# A nanobody against bacterial thioredoxin

The nanobody covered a patch of bacterial thioredoxin made of loops and a short stretch of helix. This surface included the tryptophan beside the redox-active cysteines, an exposed methionine and two aspartates. All structures and binding effects described here came from computation rather than measurement.

Target sequence: MSEEKGSVEPRVLSQENFEETINGSKPVLVDFFATWCGPCQMMLPVLHDIAKDEAENSFVVGALNIDDAPDIAAKYGVMSVPSFLVFKDGKEVARMMGAMPKEMLVEKVKSAIK

Starting nanobody: QVQLQESGGGLVQAGGSLRLSCAGSGRTFNLYAMAWFRQAPGKEREFVSSIRLSDGYTVYRDSVKGRFTIARDNAANAVYLQMNSLKPEDTAVYYCAALDANTGEAYWGQGTQVTVSS

Here is the predicted structure of the unmutated complex.
Amino acid sequence: MSEEKGSVEPRVLSQENFEETINGSKPVLVDFFATWCGPCQMMLPVLHDIAKDEAENSFVVGALNIDDAPDIAAKYGVMSVPSFLVFKDGKEVARMMGAMPKEMLVEKVKSAIK
Amino acid sequence: QVQLQESGGGLVQAGGSLRLSCAGSGRTFNLYAMAWFRQAPGKEREFVSSIRLSDGYTVYRDSVKGRFTIARDNAANAVYLQMNSLKPEDTAVYYCAALDANTGEAYWGQGTQVTVSS
Repeated sequence: MSEEKGSVEPRVLSQENFEETINGSKPVLVDFFATWCGPCQMMLPVLHDIAKDEAENSFVVGALNIDDAPDIAAKYGVMSVPSFLVFKDGKEVARMMGAMPKEMLVEKVKSAIK
Repeated sequence: QVQLQESGGGLVQAGGSLRLSCAGSGRTFNLYAMAWFRQAPGKEREFVSSIRLSDGYTVYRDSVKGRFTIARDNAANAVYLQMNSLKPEDTAVYYCAALDANTGEAYWGQGTQVTVSS
């Protein structure tokens, strides 16, 4: 039997919840990814680790599959995957492209939301 | 390695039309999507239109819907942007871009100038 729910995971973003999520009370890191993208898959455990470490204190971690939400990816001009966009008060304040170590990604997010 | 070459830009009167072309060379069969972006002086580059190459799904910036049409020619490794009812605010350098389906990397062309005079 499960004693508790699993660890905190990245929020699955879609056309239905994207705007609400980026306009919430905390800044949001969004991973724009594709399932066919090898570097995106390598970043999955990194994103899970970040969600466990940062979701309570600094920012929300979300993930958006560009195949499922092509209009959102287009709106933000995402032309490479993975792309990590940082939102504060509904506005994009930073973007980073390509796979990178957890600590580098977290540092860039925290710098952007200071 | 995919190399992109844009053509078809120029000077046109408001209300006129232009057709931009973007030809890719190299191994283009592994592209996920192709797109057009534009950048006016002093402004950030902005999305114009895209087409997903597997199924032809198209996306347009709201301000160009109904005026611009993106189309693909997979045999020619090319994408086109038909621009009708052009307005002075469409003046920009137009960039072709492609998303590699294997690596997730973007390739960008050099850009072609479009100038719309009133």

Residues are numbered sequentially along each chain, not by an antibody scheme. Each step made one mutation in the working design, the best nanobody up to that point, and was compared with it.

## Step 1: Gly104→Ala

Gly104, in the nanobody's CDR3, formed a backbone-to-backbone hydrogen bond with target Val81. Alanine was predicted to be very damaging. No reliable pose emerged, perhaps because this close backbone approach needed glycine's small size or flexibility.

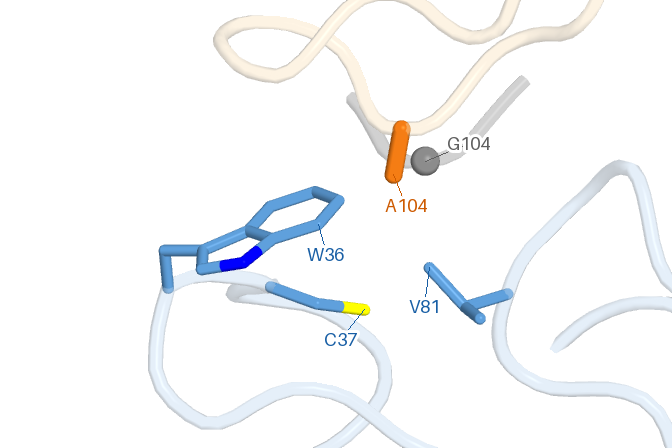
Gly104→Ala near target Trp36, Cys37 and Val81, with the old side chain gray, the new one orange and target residues blue. The close-ups each come from a single predicted structure, whose polar contacts are dashed; the text follows the consensus of the predictions, so the two can differ.

## Step 2: Ala106→Thr

Ala106 in CDR3 rested against target Met79. With threonine, predicted affinity fell steeply. The nanobody could not be placed confidently, and the branched, polar side chain may have suited this nonpolar contact poorly.

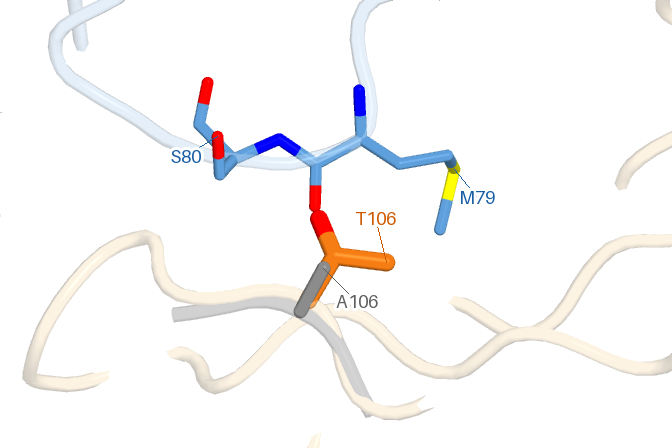
Ala106→Thr, overlaid on the earlier pose, near target Met79 and Ser80.

## Step 3: Arg52→His

Arg52 in CDR2 made a salt bridge with target Asp67. Histidine was expected to hurt badly. The binding mode became uncertain, plausibly because histidine is shorter and mostly uncharged.

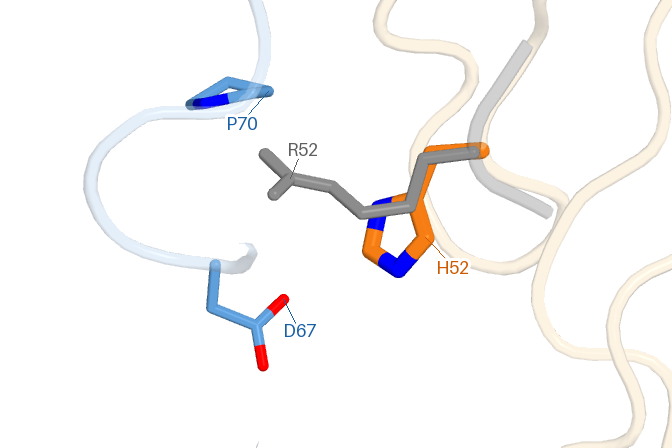
Arg52→His, overlaid on the earlier pose, near target Asp67 and Pro70.

## Step 4: Arg52→Gly

Glycine next replaced the arginine paired with target Asp67. This was computed to be highly unfavorable. No convincing complex formed, consistent with losing the salt bridge along with the side chain.

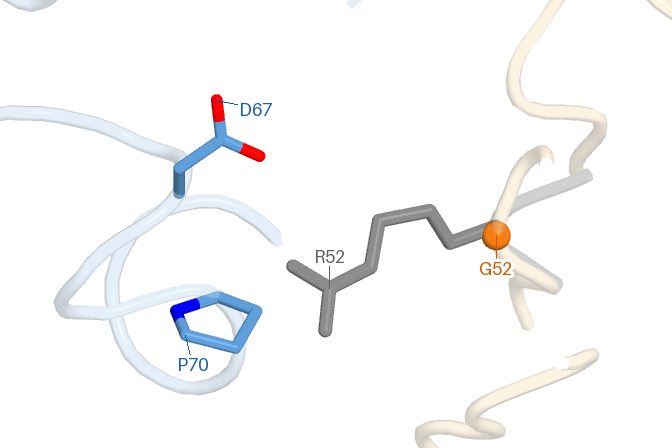
Arg52→Gly, overlaid on the earlier pose, near target Asp67 and Pro70.

## Step 5: Ala97→Gly

Ala97 in CDR3 also touched target Met79. Predicted affinity dropped sharply with glycine. The pose was unreliable, and removing the methyl group may have left a gap or loosened the base of the loop.

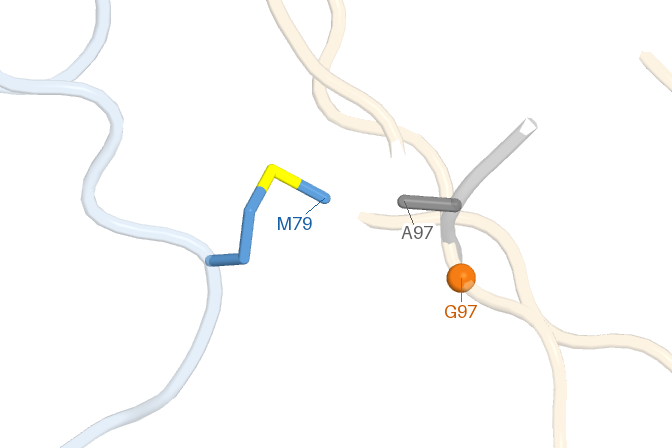
Ala97→Gly beside target Met79.

## Step 6: Leu99→Met

Leu99 in CDR3 lay against target Trp36, Met79 and Ser80. Methionine was predicted to be advantageous and entered the working design. It kept those contacts and also reached target Ile66 and Val81. Its longer, unbranched side chain probably followed this hydrophobic surface more closely.

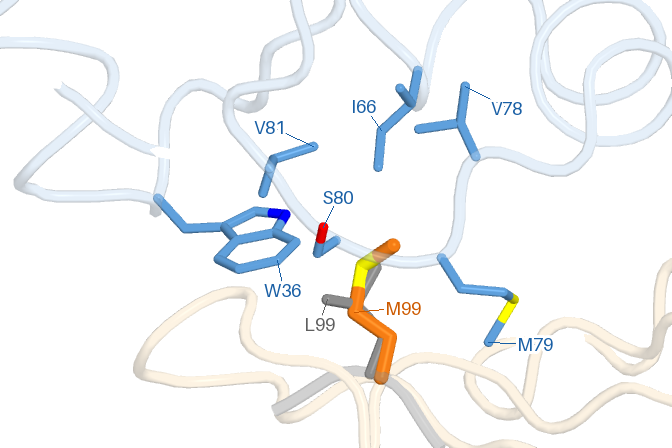
Leu99→Met among target Trp36, Ile66, Val78, Met79, Ser80 and Val81.

## Step 7: Gly104→Ala

Alanine again replaced the glycine bonded to target Val81, now with Met99 present. Predicted affinity fell, though less severely than in step 1. The backbone bond survived, and Ala104 packed against target Trp36, Cys37 and Val81. These added contacts did not explain the loss, which may have reflected crowding or backbone strain.

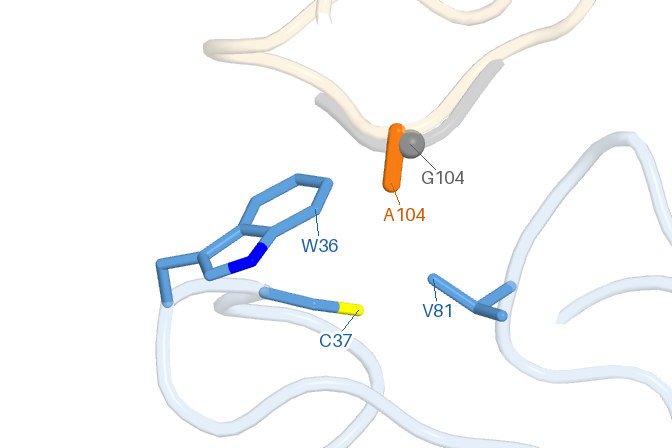
Gly104→Ala beside target Trp36, Cys37 and Val81.

## Step 8: Gly104→Leu

Leucine was tried at the same backbone contact with target Val81. It was expected to hurt considerably. No dependable pose was found, fitting the idea that there was little room for a side chain.

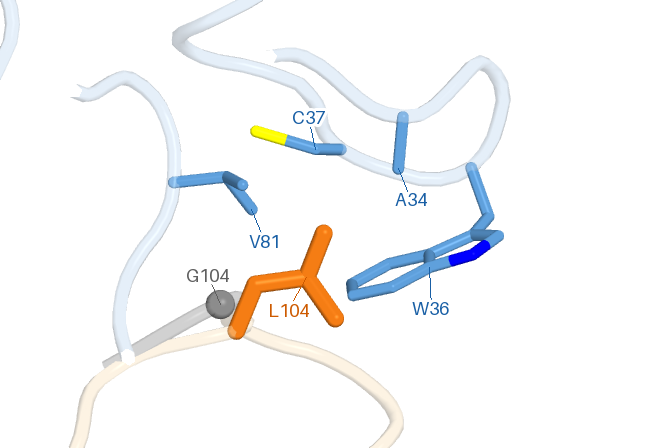
Gly104→Leu, overlaid on the earlier pose, near target Ala34, Trp36, Cys37 and Val81.

## Step 9: Gly104→Pro

Proline then took the place of the glycine facing target Val81. The mutation was computed to be strongly unfavorable. The complex was poorly defined. Proline restricts the backbone and lacks an amide hydrogen, either of which could have disrupted the pairing.

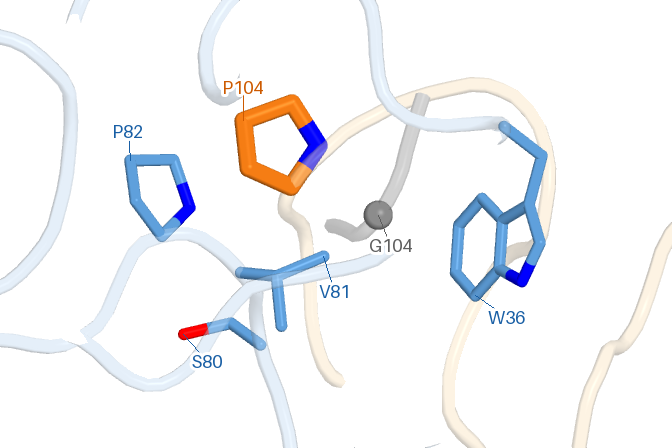
Gly104→Pro near target Trp36, Ser80, Val81 and Pro82.

## Step 10: Tyr32→Val

Tyr32 in CDR1 contacted target Trp36, Ile66 and Asp67, and hydrogen-bonded to Asp67. Valine was predicted to be severely damaging. Only the Trp36 contact remained, suggesting that a short aliphatic group could not replace a ring bearing a hydrogen-bond donor.

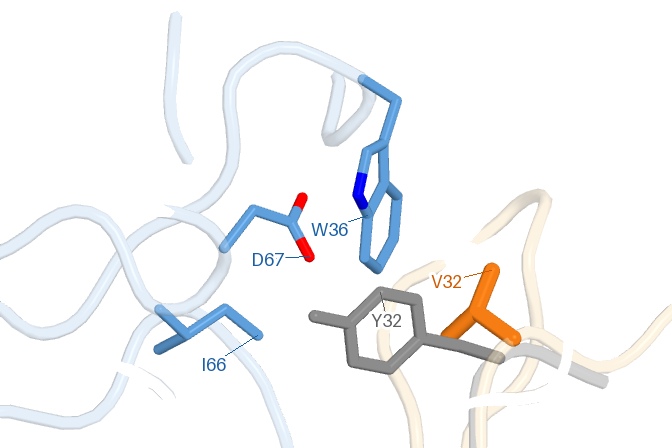
Tyr32→Val beside target Trp36, Ile66 and Asp67.

## Step 11: Arg52→Glu

In the working design, Arg52 bonded to the backbone of target Asp67 as well as forming the salt bridge. Glutamate made predicted affinity fall a long way. No trustworthy pose remained, and the two acidic groups probably repelled each other.

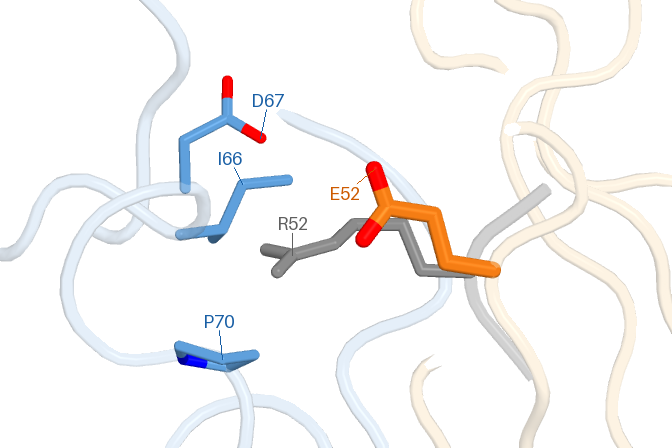
Arg52→Glu, overlaid on the earlier pose, near target Ile66, Asp67 and Pro70.

## Step 12: Tyr32→Leu

Leucine replaced the tyrosine that spanned target Trp36, Ile66 and Asp67. The computed effect was very unfavorable. The nanobody's placement became doubtful. Leucine is larger than valine but equally unable to bond to Asp67, so hydrophobic bulk alone seemed insufficient.

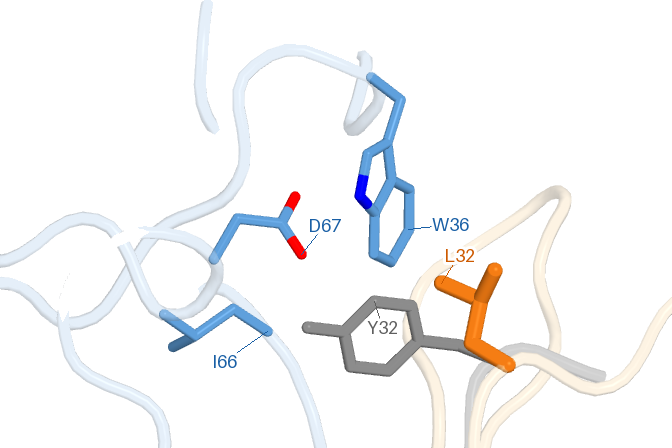
Tyr32→Leu, overlaid on the earlier pose, near target Trp36, Ile66 and Asp67.

## Step 13: Ala33→Val

Ala33 in CDR1 only grazed target Met79. Valine was expected to hurt greatly. It gave no credible pose, and so slight an original contact did not explain why. The extra bulk may have disturbed the nanobody's own loops.

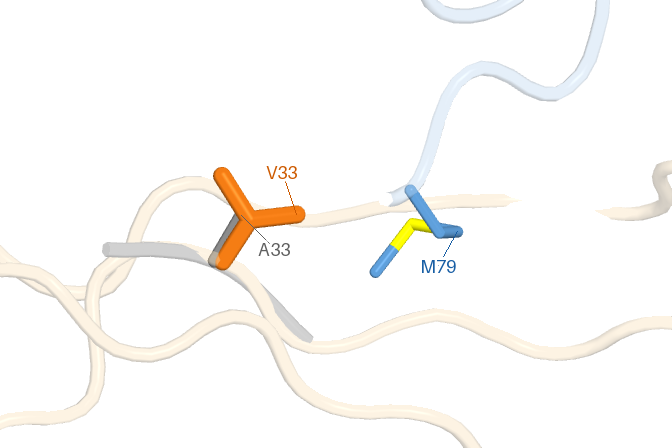
Ala33→Val, overlaid on the earlier pose, near target Met79.

## Step 14: Arg52→Asn

Asparagine replaced the arginine that held both the side chain and backbone of target Asp67. It was predicted to be highly damaging. The pose was again uncertain. Asparagine can donate hydrogen bonds, but presumably lacked the necessary reach and charge.

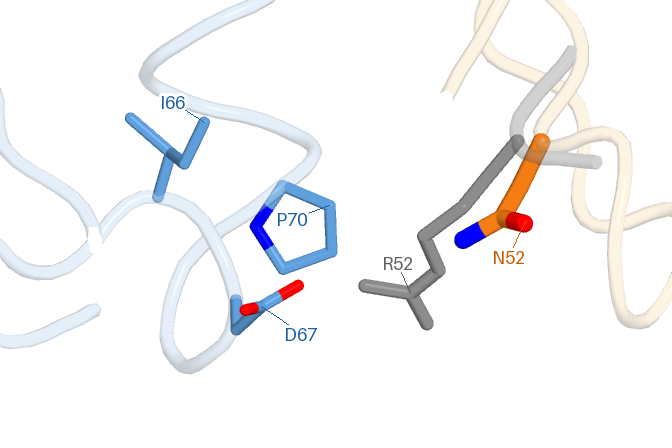
Arg52→Asn, overlaid on the earlier pose, near target Ile66, Asp67 and Pro70.

## Step 15: Val59→Ala

Val59 in CDR2 sat against target Asp71 and Ala74. Alanine was predicted to be tolerated but offered no clear gain, so valine stayed. Ala59 only brushed those residues. Elsewhere, nanobody Phe47 gained a contact with target Gly77, while nanobody Trp108 lost one with Met79. Close packing at position 59 seemed dispensable.

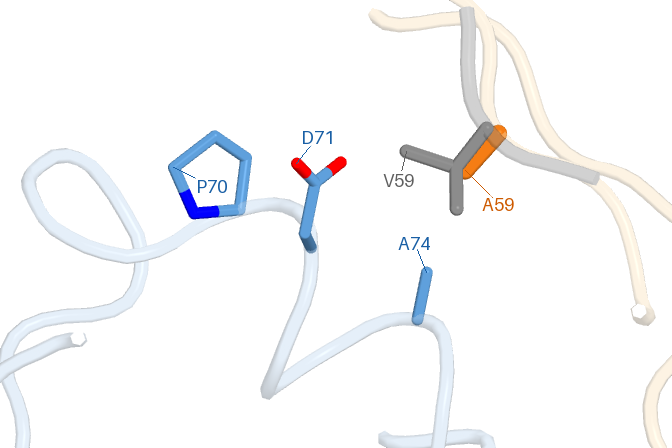
Val59→Ala beside target Pro70, Asp71 and Ala74.

## Step 16: Ala97→Val

Valine was tried in place of the alanine touching target Met79. Predicted affinity stayed about the same, and Ala97 was retained. Val97 still met Met79, but nanobody Trp108 no longer did, so the larger side chain may simply have traded one contact for another.

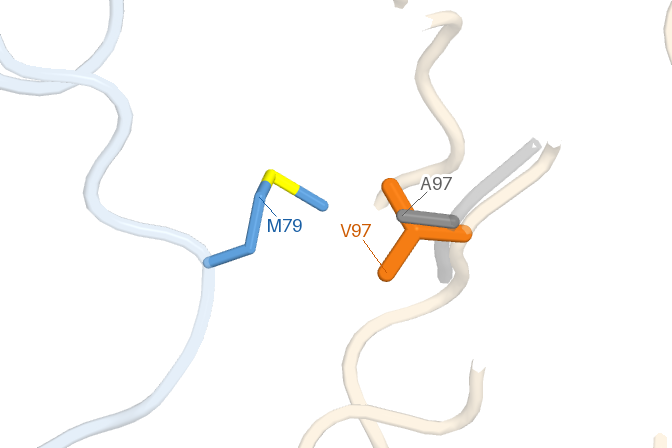
Ala97→Val beside target Met79.

## Step 17: Tyr57→Met

Tyr57 in CDR2 lay on target Pro70 and Asp71 and hydrogen-bonded to Asp71. Methionine was computed to be unfavorable. It kept only the Pro70 contact, so the likely cost was losing the packing and hydrogen bond with the aspartate.

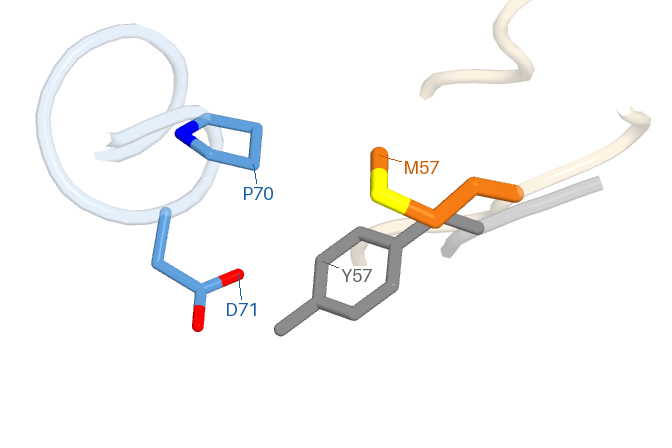
Tyr57→Met beside target Pro70 and Asp71.

## Step 18: Tyr32→His

Histidine replaced the tyrosine that touched target Trp36 and Ile66 and bonded to Asp67. Predicted affinity rose, and His32 joined Met99 in the working design. It gave up packing on Ile66 and Asp67 but kept the Trp36 contact and the hydrogen bond. Unlike valine and leucine, it offered a ring and a donor, although the contacts did not show why it surpassed tyrosine.

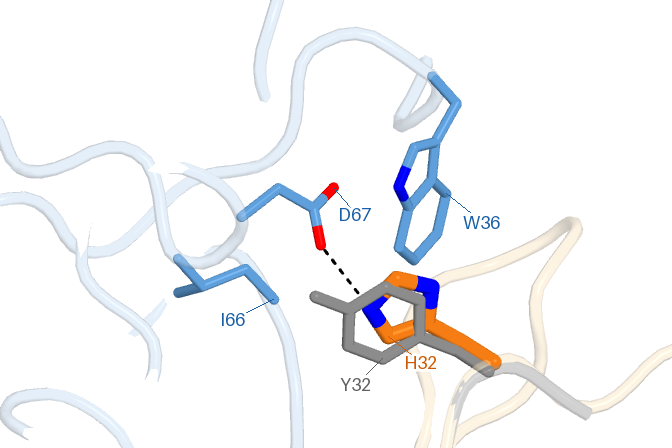
Tyr32→His beside target Trp36, Ile66 and Asp67.

## Step 19: Gly104→Ser

Serine replaced the glycine whose backbone paired with target Val81. It was predicted to be very damaging. The pose shifted, and Ser104 had no stable target contact. Nanobody His32 lost target Trp36 and Asp67, and nanobody Phe47 lost Ala74. Even a small polar side chain apparently fitted poorly here.

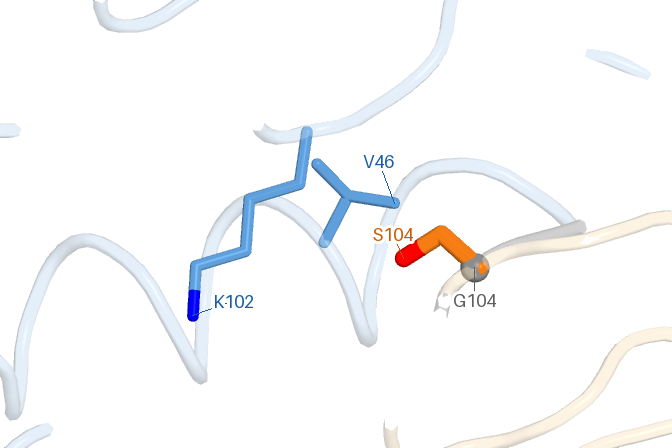
Gly104→Ser near target Val46 and Lys102, with the earlier nanobody overlaid on the variant's pose.

## The final design: Tyr32→His + Leu99→Met

The best design carried these two mutations. Its predicted affinity was far above that of the starting nanobody, and its interface was modelled with confidence.

Final nanobody: QVQLQESGGGLVQAGGSLRLSCAGSGRTFNLHAMAWFRQAPGKEREFVSSIRLSDGYTVYRDSVKGRFTIARDNAANAVYLQMNSLKPEDTAVYYCAAMDANTGEAYWGQGTQVTVSS

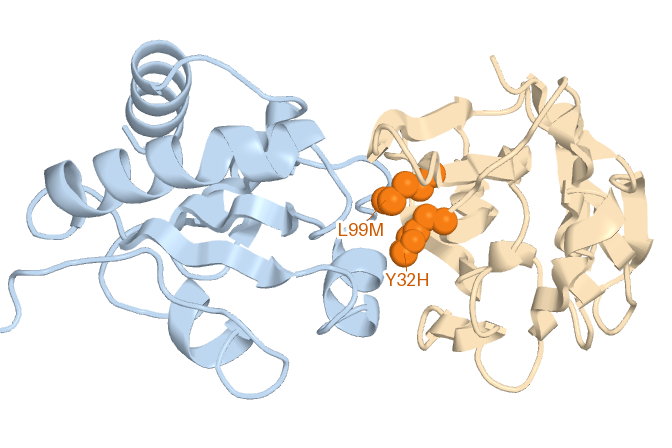
The final complex, with the target pale blue, the nanobody pale orange and the mutated side chains His32 and Met99 as orange spheres.

## What this target wants from a binder

The predictions favored a close nonpolar enclosure around target Met79, supplied by nanobody Ala35, Phe37, Ala97, Met99, Ala106 and Trp108. Position 99 did better with flexible methionine, which extended across to target Trp36, Ile66 and Val81. Position 97 accepted alanine or valine. Glycine at 97, threonine at 106 and valine at 33 were strongly disfavored.

At target Val81, the models preferred a backbone hydrogen bond from glycine at nanobody position 104. Every replacement tried there lowered predicted affinity, even when it added contacts.

The target's aspartates called for polar partners. For Asp67, the predictions favored the long, positive Arg52 over shorter, neutral or acidic residues. They also favored a hydrogen-bonding ring at nanobody position 32, with histidine ahead of tyrosine and aliphatic residues best avoided. Target Pro70 and Asp71 were better served by tyrosine than methionine at nanobody position 57, while position 59 could be valine or alanine.